The target is a bacterial solute-binding protein family 5 domain-containing protein.

Target sequence: MINSHFQAVEKTINDDPLVITFDLERIYTSQIRAYIKGKINFADGTSLALFQHVQIAENGLDITDYRYHYMNADGQMIFRYDNAPHHREIETFPHHKHLQTGLQCAIMPTVKDILREIDLIIMEALI

Starting minibinder: MRRRRRRVRERTLAMAANRSASPEEVDAELEELYEAFGDSEDDADYDEYMFLKYTILAAYGRA

Predicted structure:
Amino acid sequence: MINSHFQAVEKTINDDPLVITFDLERIYTSQIRAYIKGKINFADGTSLALFQHVQIAENGLDITDYRYHYMNADGQMIFRYDNAPHHREIETFPHHKHLQTGLQCAIMPTVKDILREIDLIIMEALI
Amino acid sequence: MRRRRRRVRERTLAMAANRSASPEEVDAELEELYEAFGDSEDDADYDEYMFLKYTILAAYGRA
Repeated sequence: MINSHFQAVEKTINDDPLVITFDLERIYTSQIRAYIKGKINFADGTSLALFQHVQIAENGLDITDYRYHYMNADGQMIFRYDNAPHHREIETFPHHKHLQTGLQCAIMPTVKDILREIDLIIMEALI
Repeated sequence: MRRRRRRVRERTLAMAANRSASPEEVDAELEELYEAFGDSEDDADYDEYMFLKYTILAAYGRA
């Protein structure tokens, strides 16, 4: 269950035509818990730092912690999605999105959602 | 800061080794880990946060 989930994450990244390179590492902390982390580099020089911790639960696989940190070539944040429980005032707590303009409500995105958003940002900058 | 991060790292690892803290003390330590490491634009700091978080949670049977 964990391995097939991480294989699907890697396939989603590998299938994105704007991804130039990526380097991901799986760390298994127990038989039922693991995380995948690494960096994805895009054609325009931007990058995504990806982190996702999962565990096996009674109803399937739970994503317990995530951070999707998208940066320009200078390493400055363009956006960051994470679920750290420090913004109790927002309606989507603990899920949230950081922009240079501030914090936004956000539901938990999939990796495919993240890549779609990045692809749109890259394509918009070309016009 | 580096001194805060060193202090928090050492305390987390000591708590994981000794396993004498209450659930409330572990929860407080998780907050300190986030503030010291996890609330950072540097992804290496987030890596450290997650390592320490799951080290202490595993030691207390919570992960």

All structures and binding effects here come from computation, not from measurement.

## Candidate 1: D42→T

Binder D42, in a loop, only grazes target R67. With D42→T in place, predicted binding is weaker than for the baseline, the starting design. No reliable pose emerges. So faint a contact explains little, though aspartate may help shape the loop.

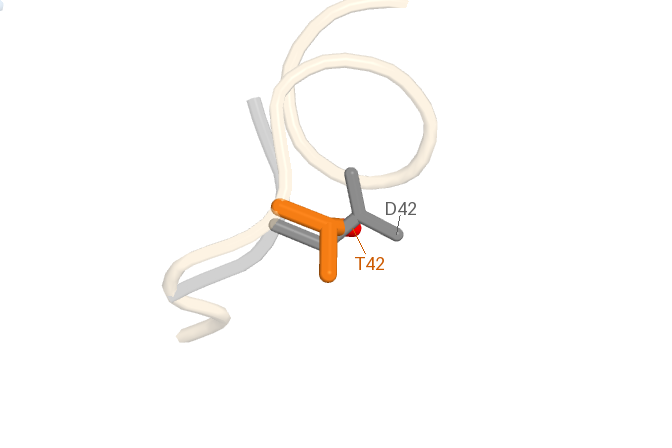
D42→T, with no target residue near enough to draw; close-ups show old side chains in gray, new ones in orange and target residues in blue. Throughout, dashed lines are the polar contacts of just the one model drawn; some don't hold up in repeat predictions, and the text doesn't count them.

## Candidate 2: Y46→R

Y46, on binder helix 3, rests against target strand residues F51 and R67. Under Y46→R, the modelled interface weakens, and the binder's placement becomes uncertain. Arginine probably suffers from both losing the ring and bringing positive charge beside R67.

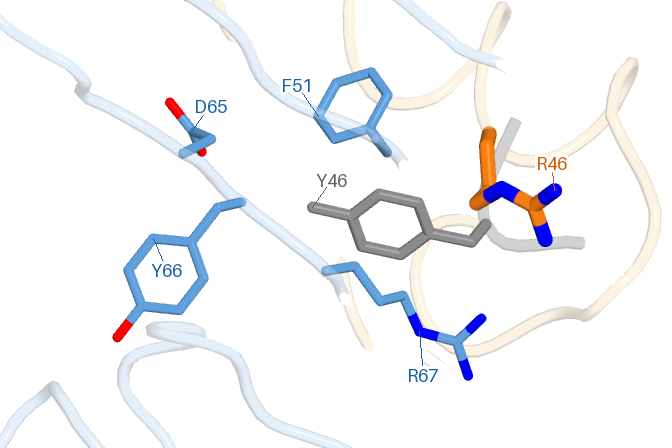
Y46→R with target F51, D65, Y66 and R67.

## Candidate 3: E41→N

Binder loop residue E41 brushes target R67, H69, M77 and R80. The computed effect of E41→N on binding is about neutral, so the baseline stays. Asparagine packs against M77 and hydrogen-bonds to R80. Binder E35 picks up target H86 while binder D43 leaves target A49, and these shifts may cancel.

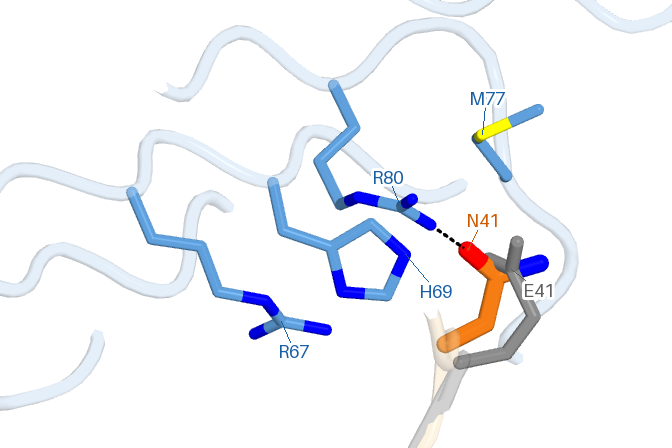
E41→N with target R67, H69, M77 and R80.

## Candidate 4: A63→L

The binder's last residue, A63, has marginal contact with target R33. If the binder takes on A63→L, its predicted engagement is preserved, and the baseline is unchanged. Leucine lies against R33, while binder D43 loses target A49. Packing at a probably mobile terminus seems to add little.

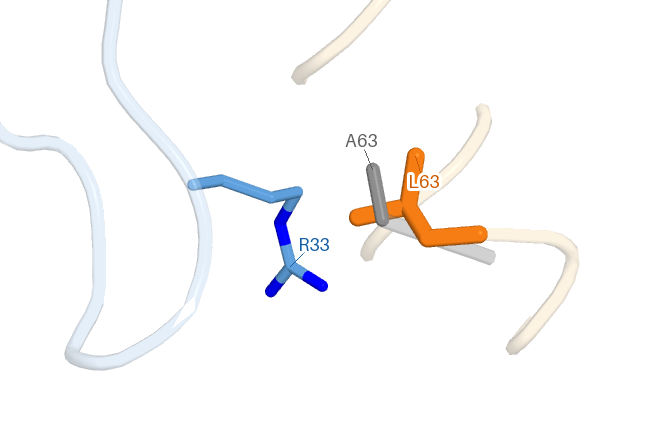
A63→L with target R33.

## Candidate 5: M50→R

M50, on binder helix 3, packs against target F51 and D65. Consider M50→R, which is predicted to worsen binding. The complex has no dependable pose. Arginine could in principle pair with D65, but the spot beside F51 appears to prefer a nonpolar side chain.

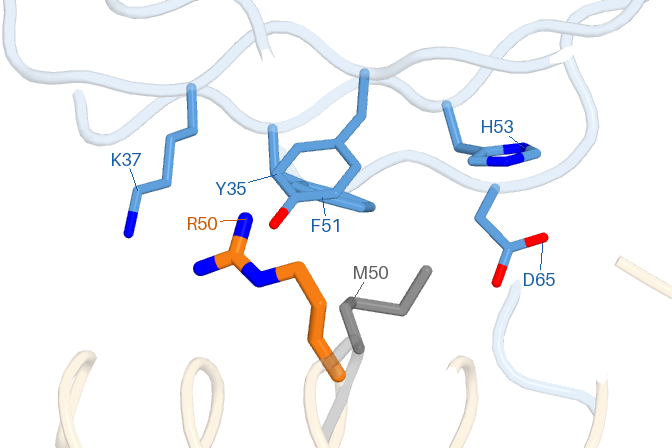
M50→R with target Y35, K37, F51, H53 and D65.

## Candidate 6: Y34→F and D43→R

Y34, on binder helix 2, leans on target loop residues A84 and H86. D43, on helix 3, touches target A49, forms a salt bridge with R67 and hydrogen-bonds to H69. With Y34→F and D43→R in place, predicted binding is weaker than for the baseline, and no pose can be trusted. Reversing the charge beside R67 is a plausible cause, but neither substitution is tested alone.

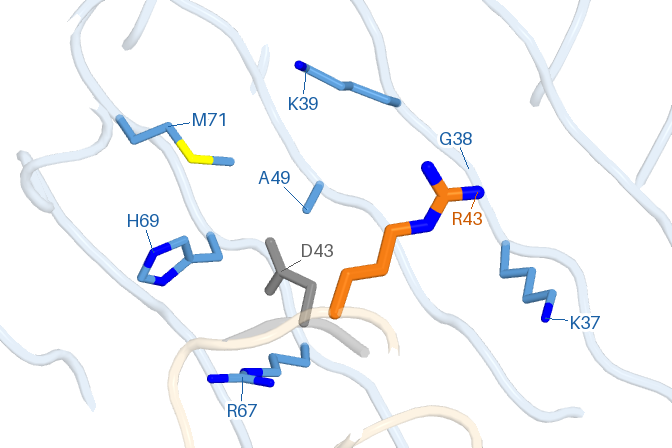
D43→R with target K37, G38, K39, A49, R67, H69 and M71.

## Candidate 7: Y46→W

Binder Y46 still sits against target F51 and R67. Under Y46→W, the modelled interface strengthens, and this becomes the baseline. Tryptophan keeps both partners and also reaches target A84. Its larger ring system probably fills more of the space between the strands and the neighboring loop.

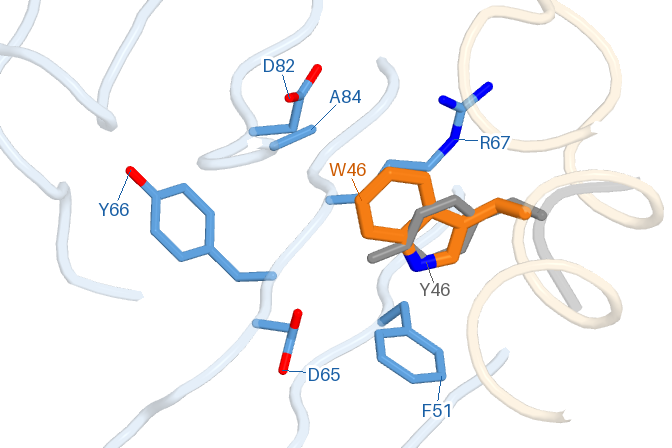
Y46→W with target F51, D65, Y66, R67, D82 and A84.

## Candidate 8: Y34→V and E35→R

Binder Y34 contacts target A84 and H86, while its neighbor E35 has no lasting partner. The computed effect of Y34→V with E35→R is favorable, and both carry forward.

Valine packs against target P85 and H86, and R35 makes no steady contact. Binder D39 now forms a salt bridge with target R80 and touches H86. Binder E41 meets target H69 as binder D43 loses its hydrogen bond there. A smaller residue at 34 may let the binder's loop settle closer, though E35→R could contribute too.

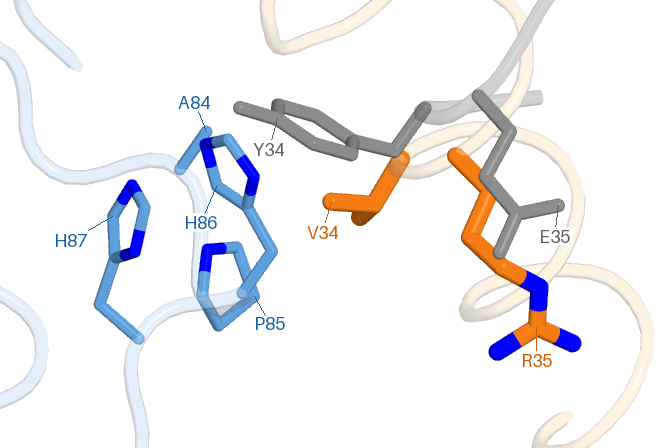
Y34→V and E35→R with target A84, P85, H86 and H87.

## Candidate 9: W46→F

In this baseline, binder W46 lies against target F51, Y66, R67, D82 and A84. If the binder takes on W46→F, its predicted engagement is severely impaired. Phenylalanine retains only F51 and R67, and binder E41 slips off target H69. Aromatic character alone seems insufficient, since phenylalanine, like tyrosine, lacks tryptophan's reach.

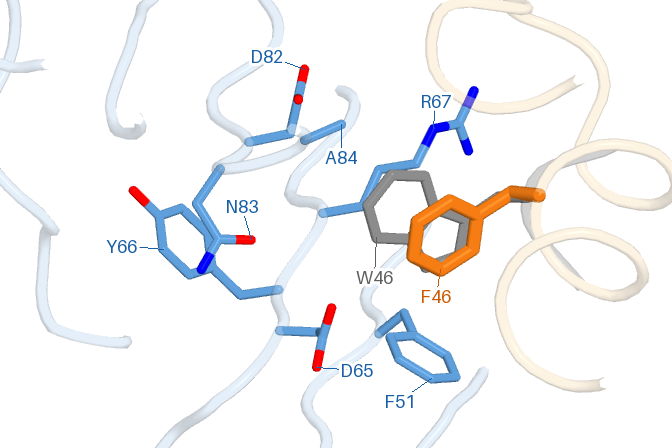
W46→F with target F51, D65, Y66, R67, D82, N83 and A84.

## Candidate 10: E31→K and S40→D

E31, on binder helix 2, skims target R88, and binder loop residue S40 hydrogen-bonds to target R67 through the backbone. Consider E31→K with S40→D, a pair predicted to worsen binding.

K31 finds no steady partner. D40 keeps the backbone bond and touches target R80, but sits near the like-charged target D82. Binder G38 and A63 gain contacts, while binder E41 loses target H69 and M77. Repulsion from D82 may matter, as may the charge reversal at 31.

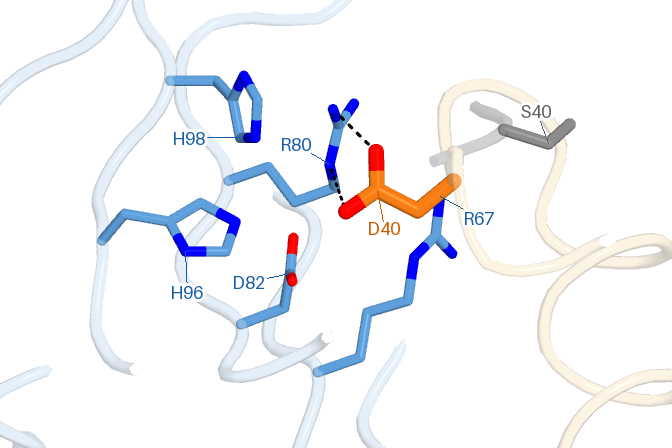
S40→D with target R67, R80, D82, H96 and H98.

## Candidate 11: E41→D

Binder E41 now makes a backbone hydrogen bond to target R67 and packs against H69 and M77. With E41→D in place, predicted binding is stronger, giving a new baseline.

Aspartate keeps the backbone bond and trades the packing for a salt bridge with target R80, while binder A63 loses a backbone bond to target R33. Asparagine also reached R80, without benefit, in an earlier baseline, so short length and negative charge probably help together.

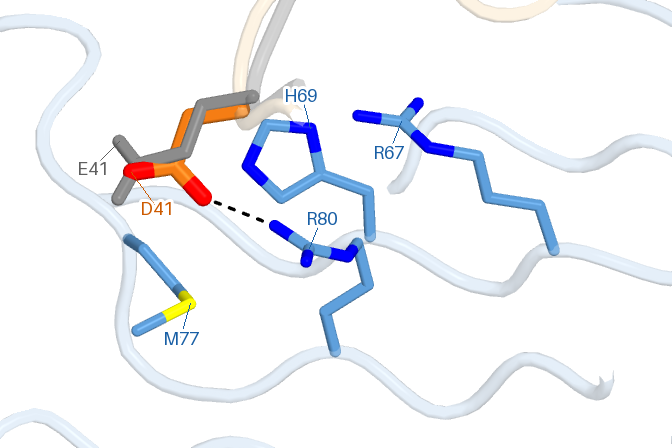
E41→D with target R67, H69, M77 and R80.

## Candidate 12: D47→Q and A63→S

D47, on binder helix 3, forms a salt bridge with target K37, and binder A63 just grazes target R33. Under D47→Q and A63→S, the modelled interface weakens, so neither is kept. Glutamine lies against target F51 instead, while serine remains marginal. The lost charge pair is the likelier cause, though it is not isolated.

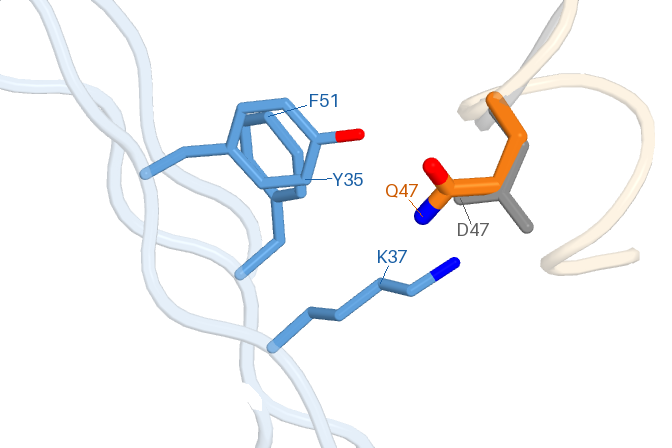
D47→Q with target Y35, K37 and F51.

## Candidate 13: E31→R and S40→W

Here binder E31 forms a salt bridge with target R88, and binder S40 makes backbone hydrogen bonds to target R67 and R80. The computed effect of E31→R with S40→W is strongly detrimental.

R31 puts positive charge near R88. W40 keeps the backbone bonds and packs against target A84 and H86, and binder V34, G38 and A63 gain backbone bonds. However, binder D39 loses target R80 and H86, and binder W46 loses target D82. Repulsion, crowding or both may outweigh the new contacts.

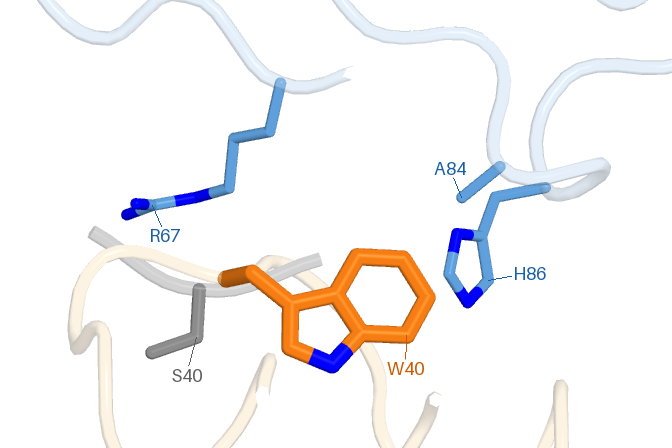
S40→W with target R67, A84 and H86.

## Candidate 14: A21→G and T55→E

Neither binder A21, in a loop, nor T55, on helix 3, holds a steady target contact. If the binder takes on A21→G and T55→E, its predicted engagement is enhanced, and both join the baseline. The new residues also lack lasting partners, although binder A63 regains its backbone bond to target R33. The contacts do not clearly explain the gain.

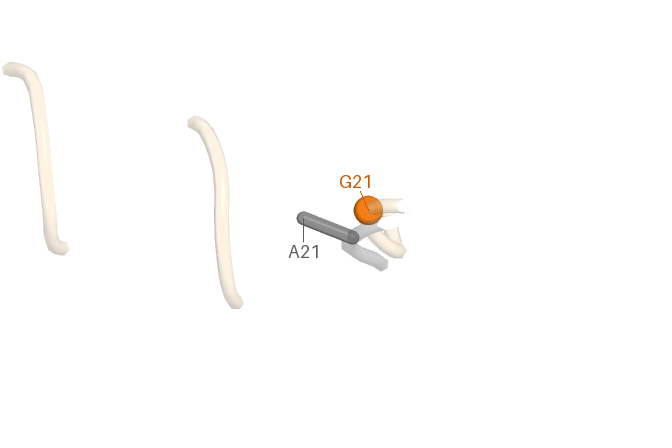
A21→G, with no target residue near enough to draw.

## Candidate 15: D39→Q and W46→V

Binder loop residue D39 pairs with target R80 and touches H86, while binder W46 spans target F51, Y66, R67, D82 and A84. Consider D39→Q with W46→V, which is predicted to worsen binding greatly. No credible pose remains. Valine probably leaves much of tryptophan's space empty, consistent with the phenylalanine result, but losing the charge at 39 may contribute.

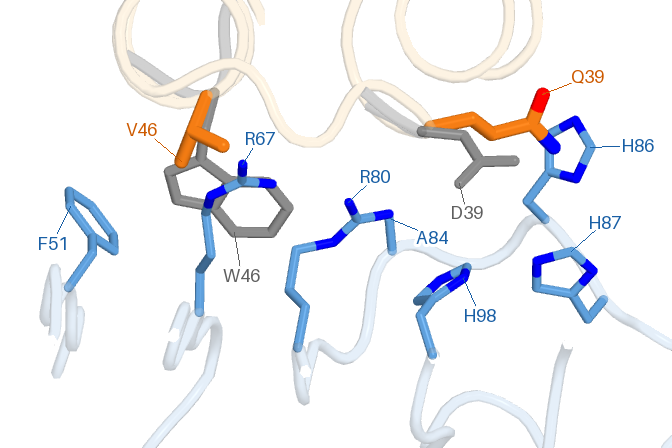
W46→V and D39→Q, laid onto the baseline's pose, with target F51, R67, R80, A84, H86, H87 and H98.

## Candidate 16: D39→N

Binder D39 has its salt bridge to target R80 and its contact with H86. With D39→N in place, predicted binding is about the same as for the baseline, which is retained. Asparagine hydrogen-bonds to R80 and still touches H86. The charge here seems dispensable, perhaps because binder D41 also pairs with R80.

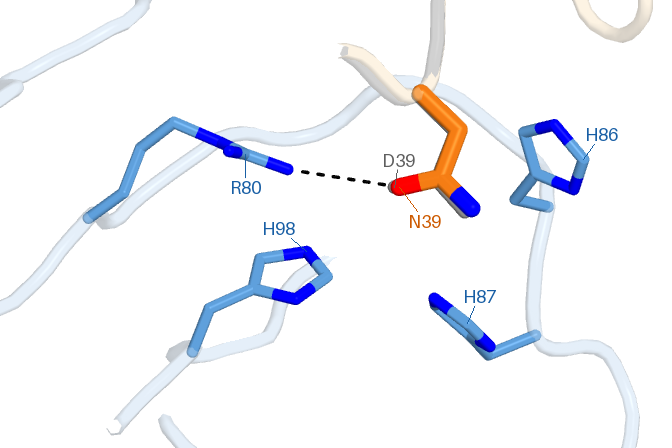
D39→N with target R80, H86, H87 and H98.

## What the target favors

The best design is candidate 14, carrying A21→G, Y34→V, E35→R, E41→D, Y46→W and T55→E. It has a confident modelled interface and is predicted to bind far better than the start.

Final sequence: MRRRRRRVRERTLAMAANRSGSPEEVDAELEELVRAFGDSDDDADWDEYMFLKYEILAAYGRA

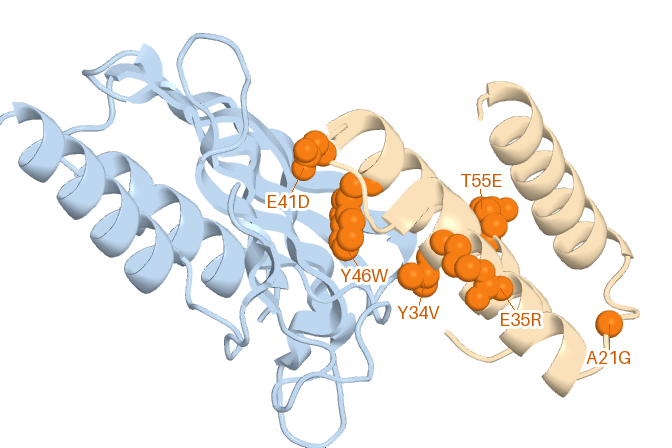
The final complex, with the target in pale blue, the binder in pale orange and side chains that differ from the start as orange spheres.

On binder helix 3, the predictions favor tryptophan at 46 against target F51, R67 and A84, with nonpolar M50 nearby. They also favor acids facing the target's basic strand residues: binder D41 for R80 and, on evidence from paired substitutions, D43 for R67 and D47 for K37. Binder K53 and Y54 engage target D65, though neither is varied.

In the binder's loop, the predictions accept aspartate or asparagine at 39 and prefer aspartate to threonine at 42. Small S40 supplies backbone bonds, and V34 on helix 2 suits target P85 and H86, though neither is tested alone.

The predictions argue against smaller residues at 46 and arginine at 46 or 50. Less certainly, they disfavor positive charge at 31 or 43, and acid or bulk at 40.